Minibinder substitutions against bacterial ferredoxin

The target is a bacterial ferredoxin.

Target sequence: MSDHNMNECIDNCIKCAVVCVETVKHCLTKGGQHASPEHIGLLQTCADICTVSANAMLRGIEGHKVTCGACAEICRQCAEACERMGDDEAMRRCAEACRRCAESCAQMASM

Starting minibinder: DPDLSGLDLEEFDEIVAAYREMIKLAVGLGTPENRARARRVVAAADRLIADPRPRFERIFLEAGAEDNAAGLRLYRASFESQRDDLRALLA

Backbone model:
């Protein structure tokens, strides 16, 4: 059971990182508020922290709770930013992936 | 809205595809098959860095889309960092 939760969190982190880098292209081609430096920077930071979190868990280091905690918070912020962008399907997909990752990472950080 | 008609979206899709593969391979790299794939993806990333992104940047700037150009520079930096990290794991 505990191995299942960690494997699920790793999978969520990989999916979130992938969605975030896909979403950057979408936002850059859409422009305006989507392409703001703050939004693009947050998407890139989210992808980066998700990759770090997944690898820390895979490597089995004791510090993975710290990286999972950071990942949960950044993913939450990224989801909120995407949700503020309205009825864009790419934004909804990104927000969903970020919230799923935030939830599993928060769980891993609290264990 | 800026005129982005000169932007080659298929080429941009190739950059995104390479980025996706680098992320997946950077997490859980270990089998000979994944190492062989990682070498090919790094070679593809090297080619994608060498040429098309200065053109995308110029297209954005000429269209007056300075935020898009700044965002692309951030994306390029992260892409290059991921490529470098994956290359280091293959050493």
């Amino acid at each position: 059971m505990s191995d299942h939760n960690m494997n699920e969190c790793i999978d969520n982190c990989i999916k979130c990182a992938v969605v975030c880098v896909e979403t950057v292209k979408h936002c850059l081609t859409k422009g305006g508020q989507h392409a703001s430096p703050e939004h693009i920077g947050l998407l890139q930071t989210c992808a980066d922290i998700c990759t770090v979190s997944a690898n820390a868990m895979l490597r089995g280091i004791e510090g993975h709770k710290v990286t999972c905690g950071a990942c949960a918070e950044i993913c939450r912020q990224c989801a909120e930013a995407c949700e503020r962008m309205g009825d864009d399907e790419a934004m909804r997909r990104c927000a969903e992936a970020c919230r799923r990752c935030a939830e599993s990472c928060a769980q891993m950080a609290s264990m | 809205d800026p005129d982005l008609s000169g932007l080659d979206l298929e080429e941009f899709d190739e950059i995104v595809a390479a980025y996706r593969e680098m992320i997946k391979l950077a997490v859980g790299l270990g089998t000979p098959e994944n190492r062989a794939r990682a070498r090919r993806v790094v070679a593809a990333a090297d080619r994608l860095i060498a040429d098309p992104r200065p053109r995308f940047e110029r297209i954005f700037l000429e269209a007056g889309a300075e935020d898009n150009a700044a965002g692309l520079r951030l994306y390029r930096a992260s892409f290059e960092s991921q490529r470098d990290d994956l290359r280091a794991l293959l050493a």

The structures and binding effects on this page are all computed estimates, and only experiments could confirm them.

The first mutant carries three substitutions: K to R at position 24, V to M at position 27 and N to R at position 68. Together they are predicted to be strongly helpful, and all three are kept in the new parent. On helix 1 of the binder, R24 still lies against the target's V18, while M27 keeps the old contacts with the target's I14, A54 and L58 and adds T51. On helix 4, N68 made a side-chain H-bond to the backbone of the target's L28. R68 keeps that bond, adds one to the backbone of T29 and also rests against L28, G31 and A35. The longer side chains at 27 and 68 probably help by reaching more of the target, though the three effects cannot be separated.

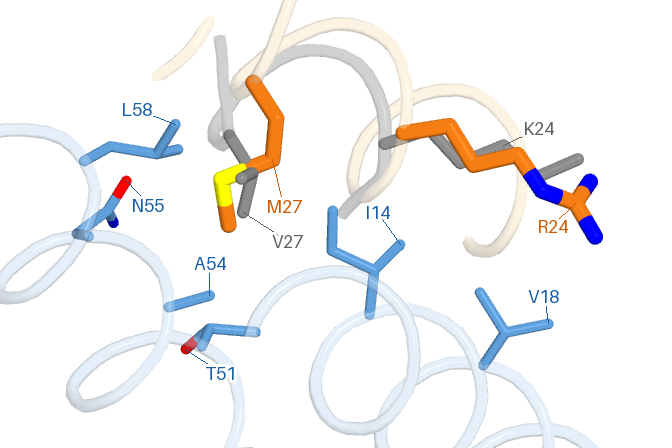
K24R and V27M close up, with the old side chains in gray, the new ones in orange and target residues including I14, V18, T51, A54 and L58 in blue. Throughout, dashed lines are the polar contacts of just the one model drawn; the text follows the consensus of the predictions, so the two can differ.

The next mutant changes F to L at position 60 and R to F at position 68. The pair is predicted to be severely damaging, so the parent stays as it was. In the parent, F60 on helix 3 sits against the target's L28 and T29, next to the R68 contacts. The model finds no dependable placement for the mutant, so its new contacts cannot be read. One likely factor is that F has no polar group in its side chain to replace the H-bonds R68 makes to the target's backbone.

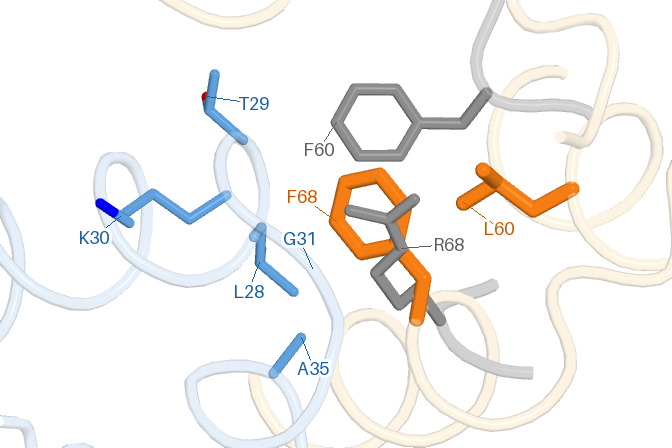
R68F and F60L beside target residues L28, T29, G31 and A35.

Another mutant combines G to A at position 6, R to K at position 37 and P to V at position 52. This set is expected to reduce affinity greatly, and none of it is carried forward. None of the three positions steadily touches the target before or after the change. Even so, the pose shifts, and the binder's N-terminal loop loses D1's contacts with the target's G31 and G32 and the backbone H-bond between L4 and the target's T29. The direct contacts do not explain why.

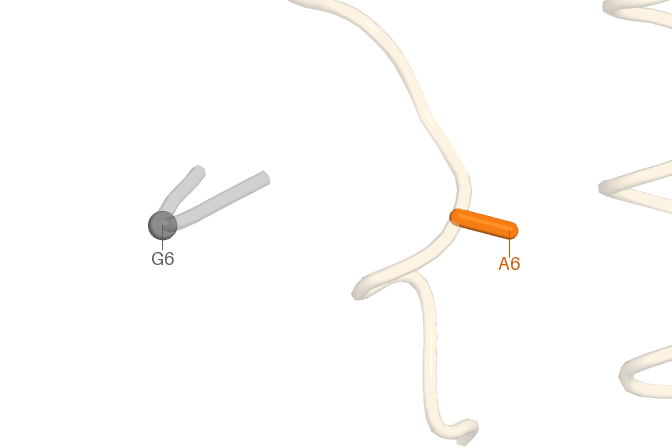
G6A, with the old binder laid onto the new pose and no target residue close enough to be drawn.

Next come D to T at position 3 and I to P at position 23, a combination predicted to be very harmful. The parent is retained. D3, in the loop, forms a salt bridge with the target's K30, and I23, on helix 1, fills a greasy patch made by the target's A17, V18 and V21. The mutant's pose is too uncertain to show what replaces these contacts. Proline disrupts helices, which probably matters in the middle of helix 1.

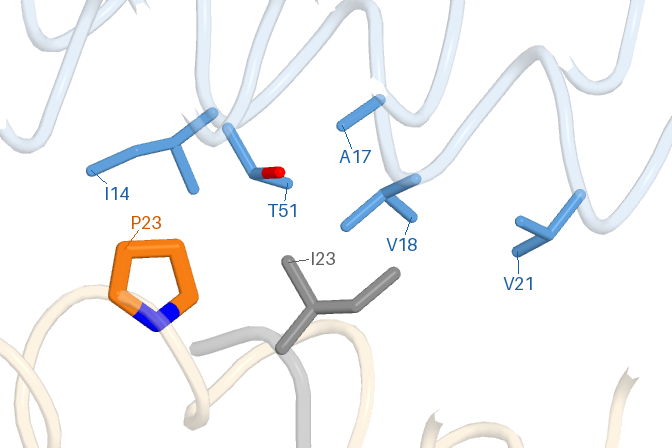
I23P, laid onto the earlier design's pose, near target residues A17, V18 and V21.

Position 23 changes again in the following mutant, this time from I to E, along with F to L at position 60. The prediction is strongly damaging, and the parent does not change. The parent's I23 contacts A17, V18 and V21 of the target, and its F60 contacts L28 and T29. No reliable pose emerges for the mutant. A charged E is presumably a poor match for the nonpolar surroundings of I23.

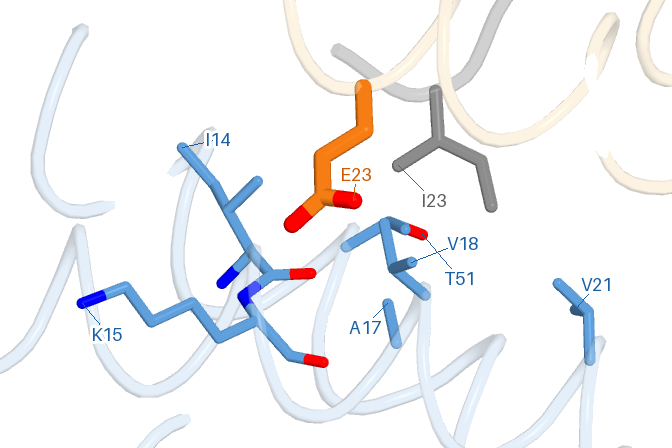
I23E, laid onto the earlier design's pose, near target residues A17, V18 and V21.

In another mutant, L becomes S at position 9 and F becomes D at position 12. A large loss of affinity is expected, and both residues revert to the parent's. L9 only grazes the target's T29, whereas F12 lies along the target's K25. The mutant cannot be placed with confidence. An acid near K25 might look attractive, but D13 already forms a salt bridge there, and the likelier cost is the loss of two hydrophobic side chains.

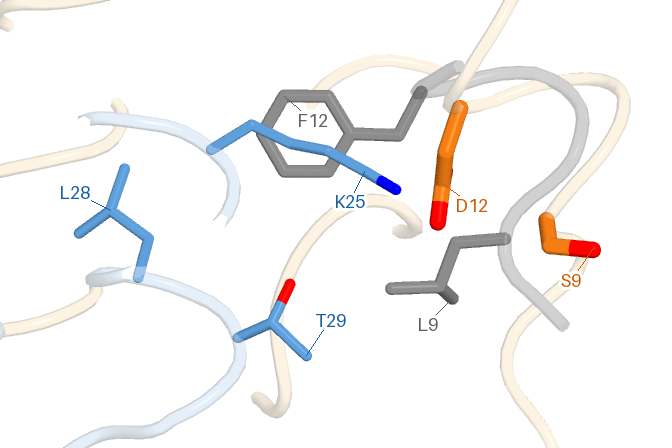
F12D and L9S beside target residues K25, L28 and T29.

The N-terminal loop is altered next, with D to R at position 1 and S to D at position 5. This double substitution is predicted to be highly detrimental, and the parent is left alone. D1 contacts the target's G31 and G32 and makes a side-chain H-bond to the backbone of G32, while S5 merely brushes T29. In the mutant, neither new residue holds a steady contact. The L4 backbone H-bond to T29 disappears, and R68 pulls away from G31 and A35, although F12 gains L28. Reversing the charge at position 1 may be what dislodges the loop.

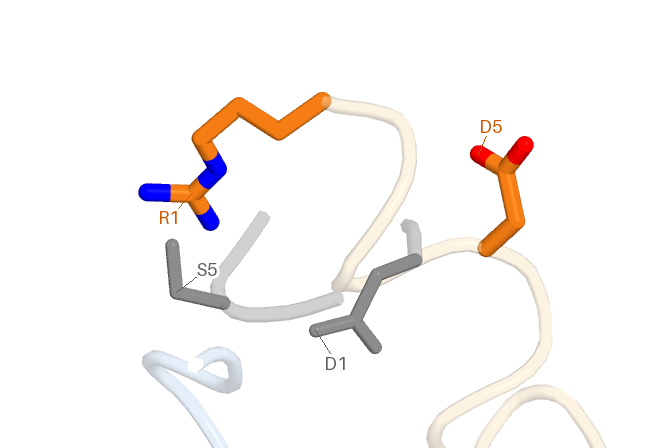
D1R and S5D, with the old binder laid onto the new pose and no target residue close enough to be drawn.

Then D goes to R at position 3 and I to L at position 23. The two together are expected to reduce affinity sharply, and the parent remains in place. D3 pairs with the target's K30, and I23 nestles against A17, V18 and V21. What the new side chains touch is unclear, because the modelled pose is not trustworthy. R at position 3 would bring a positive charge towards the positive K30, a plausible source of trouble.

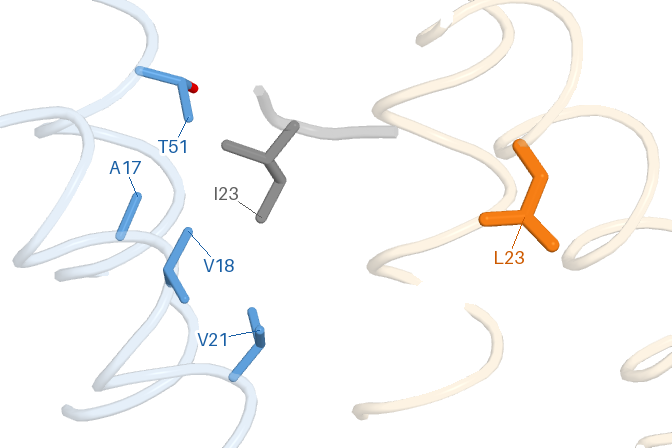
I23L, laid onto the earlier design's pose, near target residues A17, V18 and V21.

A triple mutant takes D to Q at position 3, S to Y at position 5 and G to V at position 71. As a set, these changes are predicted to be severely harmful, and the parent keeps its original residues. S5 and G71 have only slight contact with the target, at T29 and L28 respectively, while D3 forms the salt bridge with K30. The mutant has no well-defined pose. Q is uncharged, so it cannot preserve that salt bridge, which may be part of the cost.

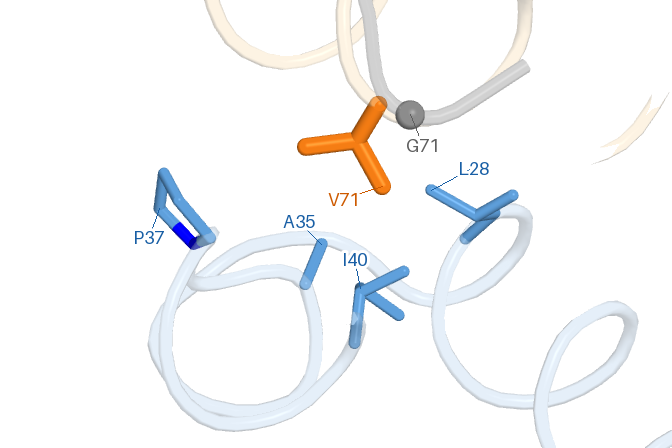
G71V, laid onto the earlier design's pose, near target residues L28, A35, P37 and I40.

The next triple is L to K at position 9, R to G at position 68 and S to D at position 78. It is predicted to be strongly damaging, and the parent persists. L9 and S78 make light contact with the target's T29 and Q44, but R68 holds the backbone of L28 and T29 and covers L28, G31 and A35. The model cannot settle on a pose for the mutant. G has no side chain with which to keep any of the R68 contacts, a probable contributor.

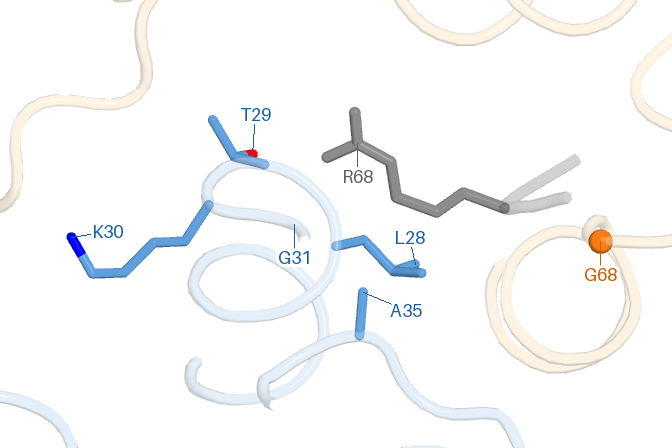
R68G, laid onto the earlier design's pose, near target residues L28, T29, G31 and A35.

Another triple has S to D at position 5, L to D at position 9 and Y to F at position 75. A steep drop in affinity is expected, and the parent is not replaced. Y75, on helix 4, lies against the target's V21 and V24 and makes a side-chain H-bond to the backbone of V21. S5 and L9 sit lightly at T29. The mutant's contacts are unresolved. F keeps the aromatic ring but lacks the hydroxyl, so the H-bond to V21 cannot survive.

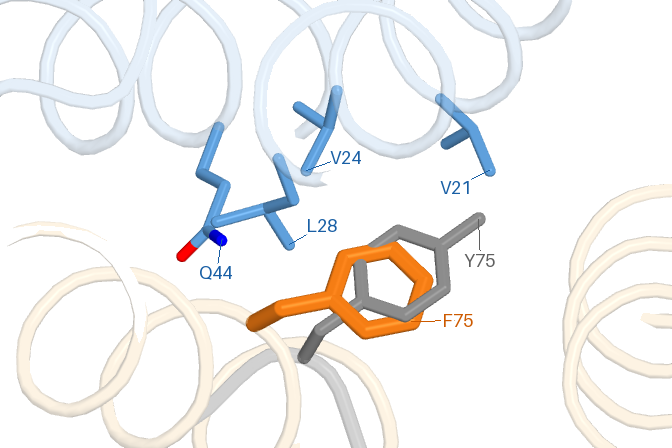
Y75F beside target residues V21, V24, L28 and Q44.

A further mutant pairs I to V at position 23 with R to K at position 68 and S to N at position 78. Though mild on paper, the combination is predicted to be very harmful, so the parent stands. In the parent, I23 covers A17, V18 and V21 of the target, R68 binds around L28 to A35, and S78 lightly meets Q44. No firm pose is found for the mutant. K retains the positive charge of R but has fewer H-bonding groups, which may weaken its hold on the backbone.

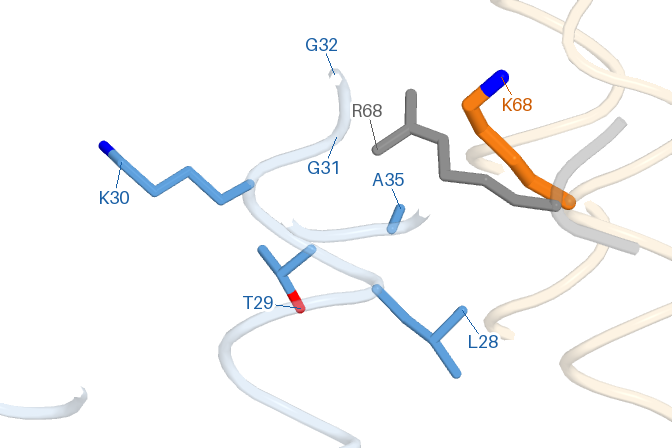
R68K, laid onto the earlier design's pose, near target residues L28, T29, G31 and A35.

Next, L changes to K at position 4, F to L at position 60 and S to Y at position 78. The trio is expected to cut affinity heavily and is not adopted. L4 touches the target's T29 and shares a backbone H-bond with it, F60 leans on L28 and T29, and S78 is close to Q44. The mutant's placement is too doubtful to interpret. Putting a charge where L4 makes a hydrophobic contact is one possible cause.

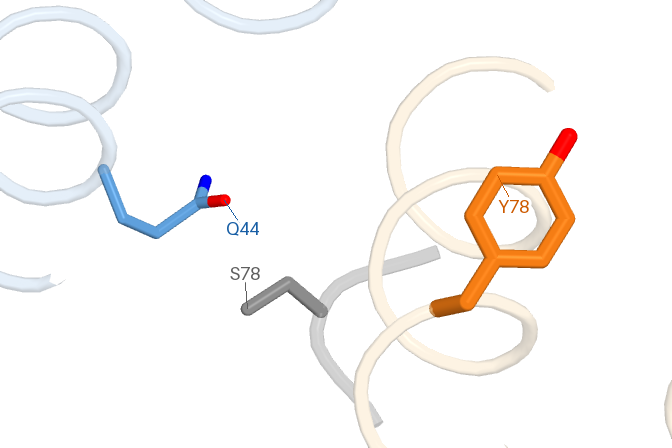
S78Y, laid onto the earlier design's pose, near target residue Q44.

Another double mutant has I to V at position 23 and Y to I at position 75. It is predicted to be severely damaging, with no change to the parent. I23 meets the target's A17, V18 and V21, and Y75 meets V21 and V24 while H-bonding to the backbone of V21. The model gives no dependable pose. I at position 75 is still hydrophobic but has neither the ring nor the hydroxyl of Y, a likely disadvantage.

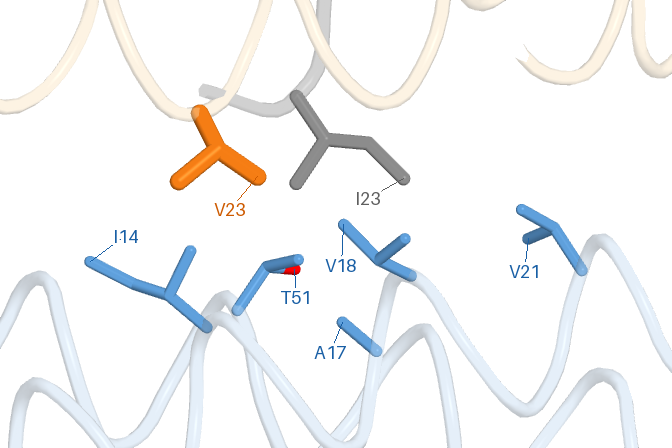
I23V, laid onto the earlier design's pose, near target residues I14, A17, V18 and V21.

The next pair is L to T at position 4 and R to V at position 68. Predicted to be strongly harmful, it leaves the parent in place. Here the losses are visible: T4 has no steady contact, and V68 grazes L28 and A35 without the H-bonds R68 made to the target's backbone. D1 also leaves G31 and G32, and I23 leaves V18. New contacts from L7 to T29 and from F12 to L28 do not compensate. V is probably too short and too nonpolar to do the work of R68.

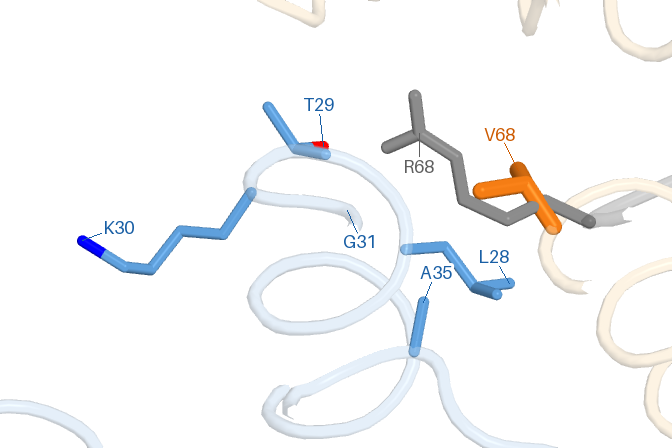
R68V beside target residues L28, T29, G31 and A35.

Position 1 returns with D to N, accompanied by S to Y at position 78. The double substitution is expected to reduce affinity greatly, and the parent holds. D1 touches the target's G31 and G32 and H-bonds to the backbone of G32, while S78 has a light contact with Q44. The mutant's own contacts cannot be trusted. Y is much larger than S and may not fit easily beside Q44.

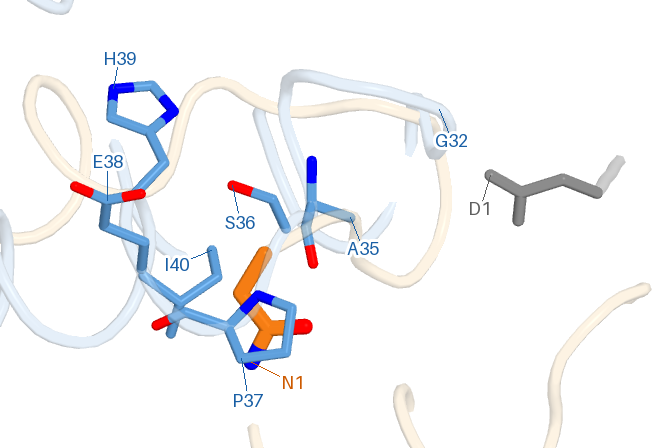
D1N, laid onto the earlier design's pose, near target residues including G32, A35, P37 and H39.

On helix 1, another mutant takes V to I at position 16 and Y to Q at position 19. The prediction is highly damaging, and neither change is kept. V16 lies against the target's E22 and K25, and Y19 contacts V21 and H-bonds to Q44. No convincing pose is available for the mutant. Q can still form H-bonds but lacks an aromatic ring to cover V21, which may explain some of the loss.

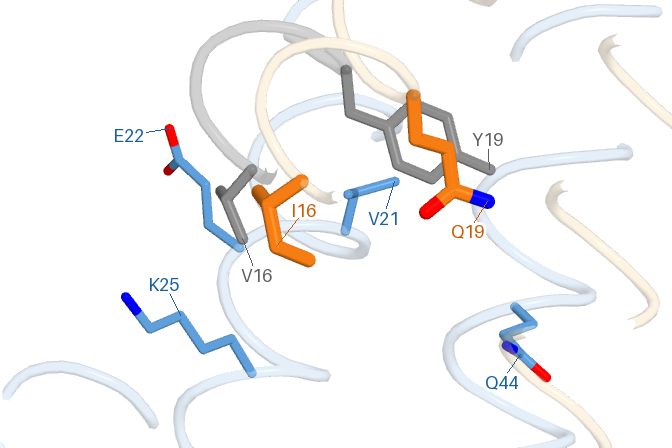
V16I and Y19Q beside target residues V21, E22, K25 and Q44.

The next mutant has R to Y at position 53 and A to Q at position 91. The pair is predicted to be advantageous, by a plain margin, and both substitutions enter the parent. Neither position steadily touches the target before or after. Elsewhere, D67 gains contact with the target's P37, L74 with Q44, and S78 an H-bond to D48. In exchange, D1 loses G31 and G32, and L4 loses its backbone H-bond to T29. The contacts do not show how two distant substitutions bring this about.

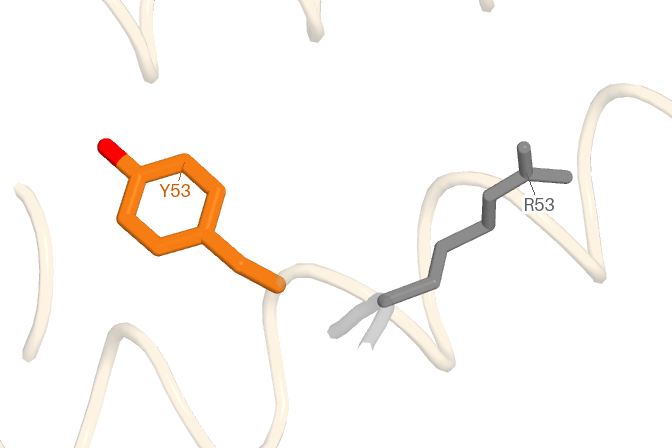
R53Y, with the old binder laid onto the new pose and no target residue close enough to be drawn.

That mutant is the best design overall, and is predicted to bind far better than the starting one. It carries K24R, V27M, R53Y, N68R and A91Q.

Best design: DPDLSGLDLEEFDEIVAAYREMIRLAMGLGTPENRARARRVVAAADRLIADPYPRFERIFLEAGAEDRAAGLRLYRASFESQRDDLRALLQ

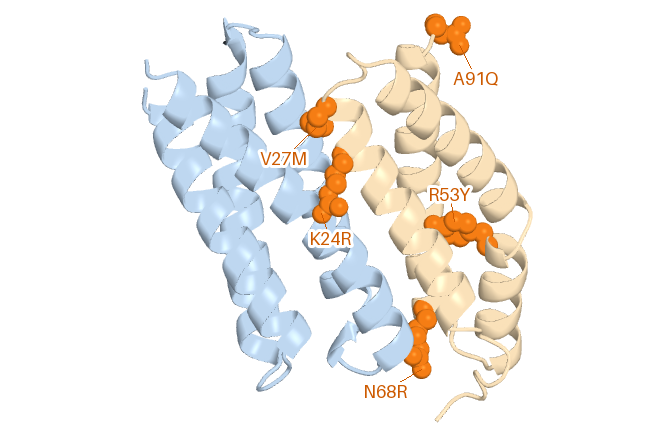
The whole complex, with the target in pale blue, the binder in pale orange and the side chains that differ from the start as orange spheres.

What this target wants, as far as the predictions show, is two binder helices with distinct jobs. Helix 1 favors hydrophobic side chains at F12, V16, Y19, I23 and M27, running from the target's K25 to its L58, with D13 and R20 adding salt bridges to K25 and E22. At position 23, P, E, L and V all appear in poorly predicted mutants, so I is the safest choice. On helix 4, the predictions favor a long, H-bonding R at position 68, where F, G, K and V all coincide with large losses, and Y at position 75, which offers both a ring and a hydroxyl. A small S at position 78 can reach Q44 and D48; D, N and Y there all accompany losses.

The N-terminal loop is less clear. Changes at D1, D3 and L4 all occur in damaging mutants, yet the best design gives up the D1 contacts and the L4 H-bond. The predictions advise against charge in the hydrophobic patch around I23, proline within helix 1 and shortened side chains at position 68. Every mutant here combines substitutions, so no single change is proven to be the cause.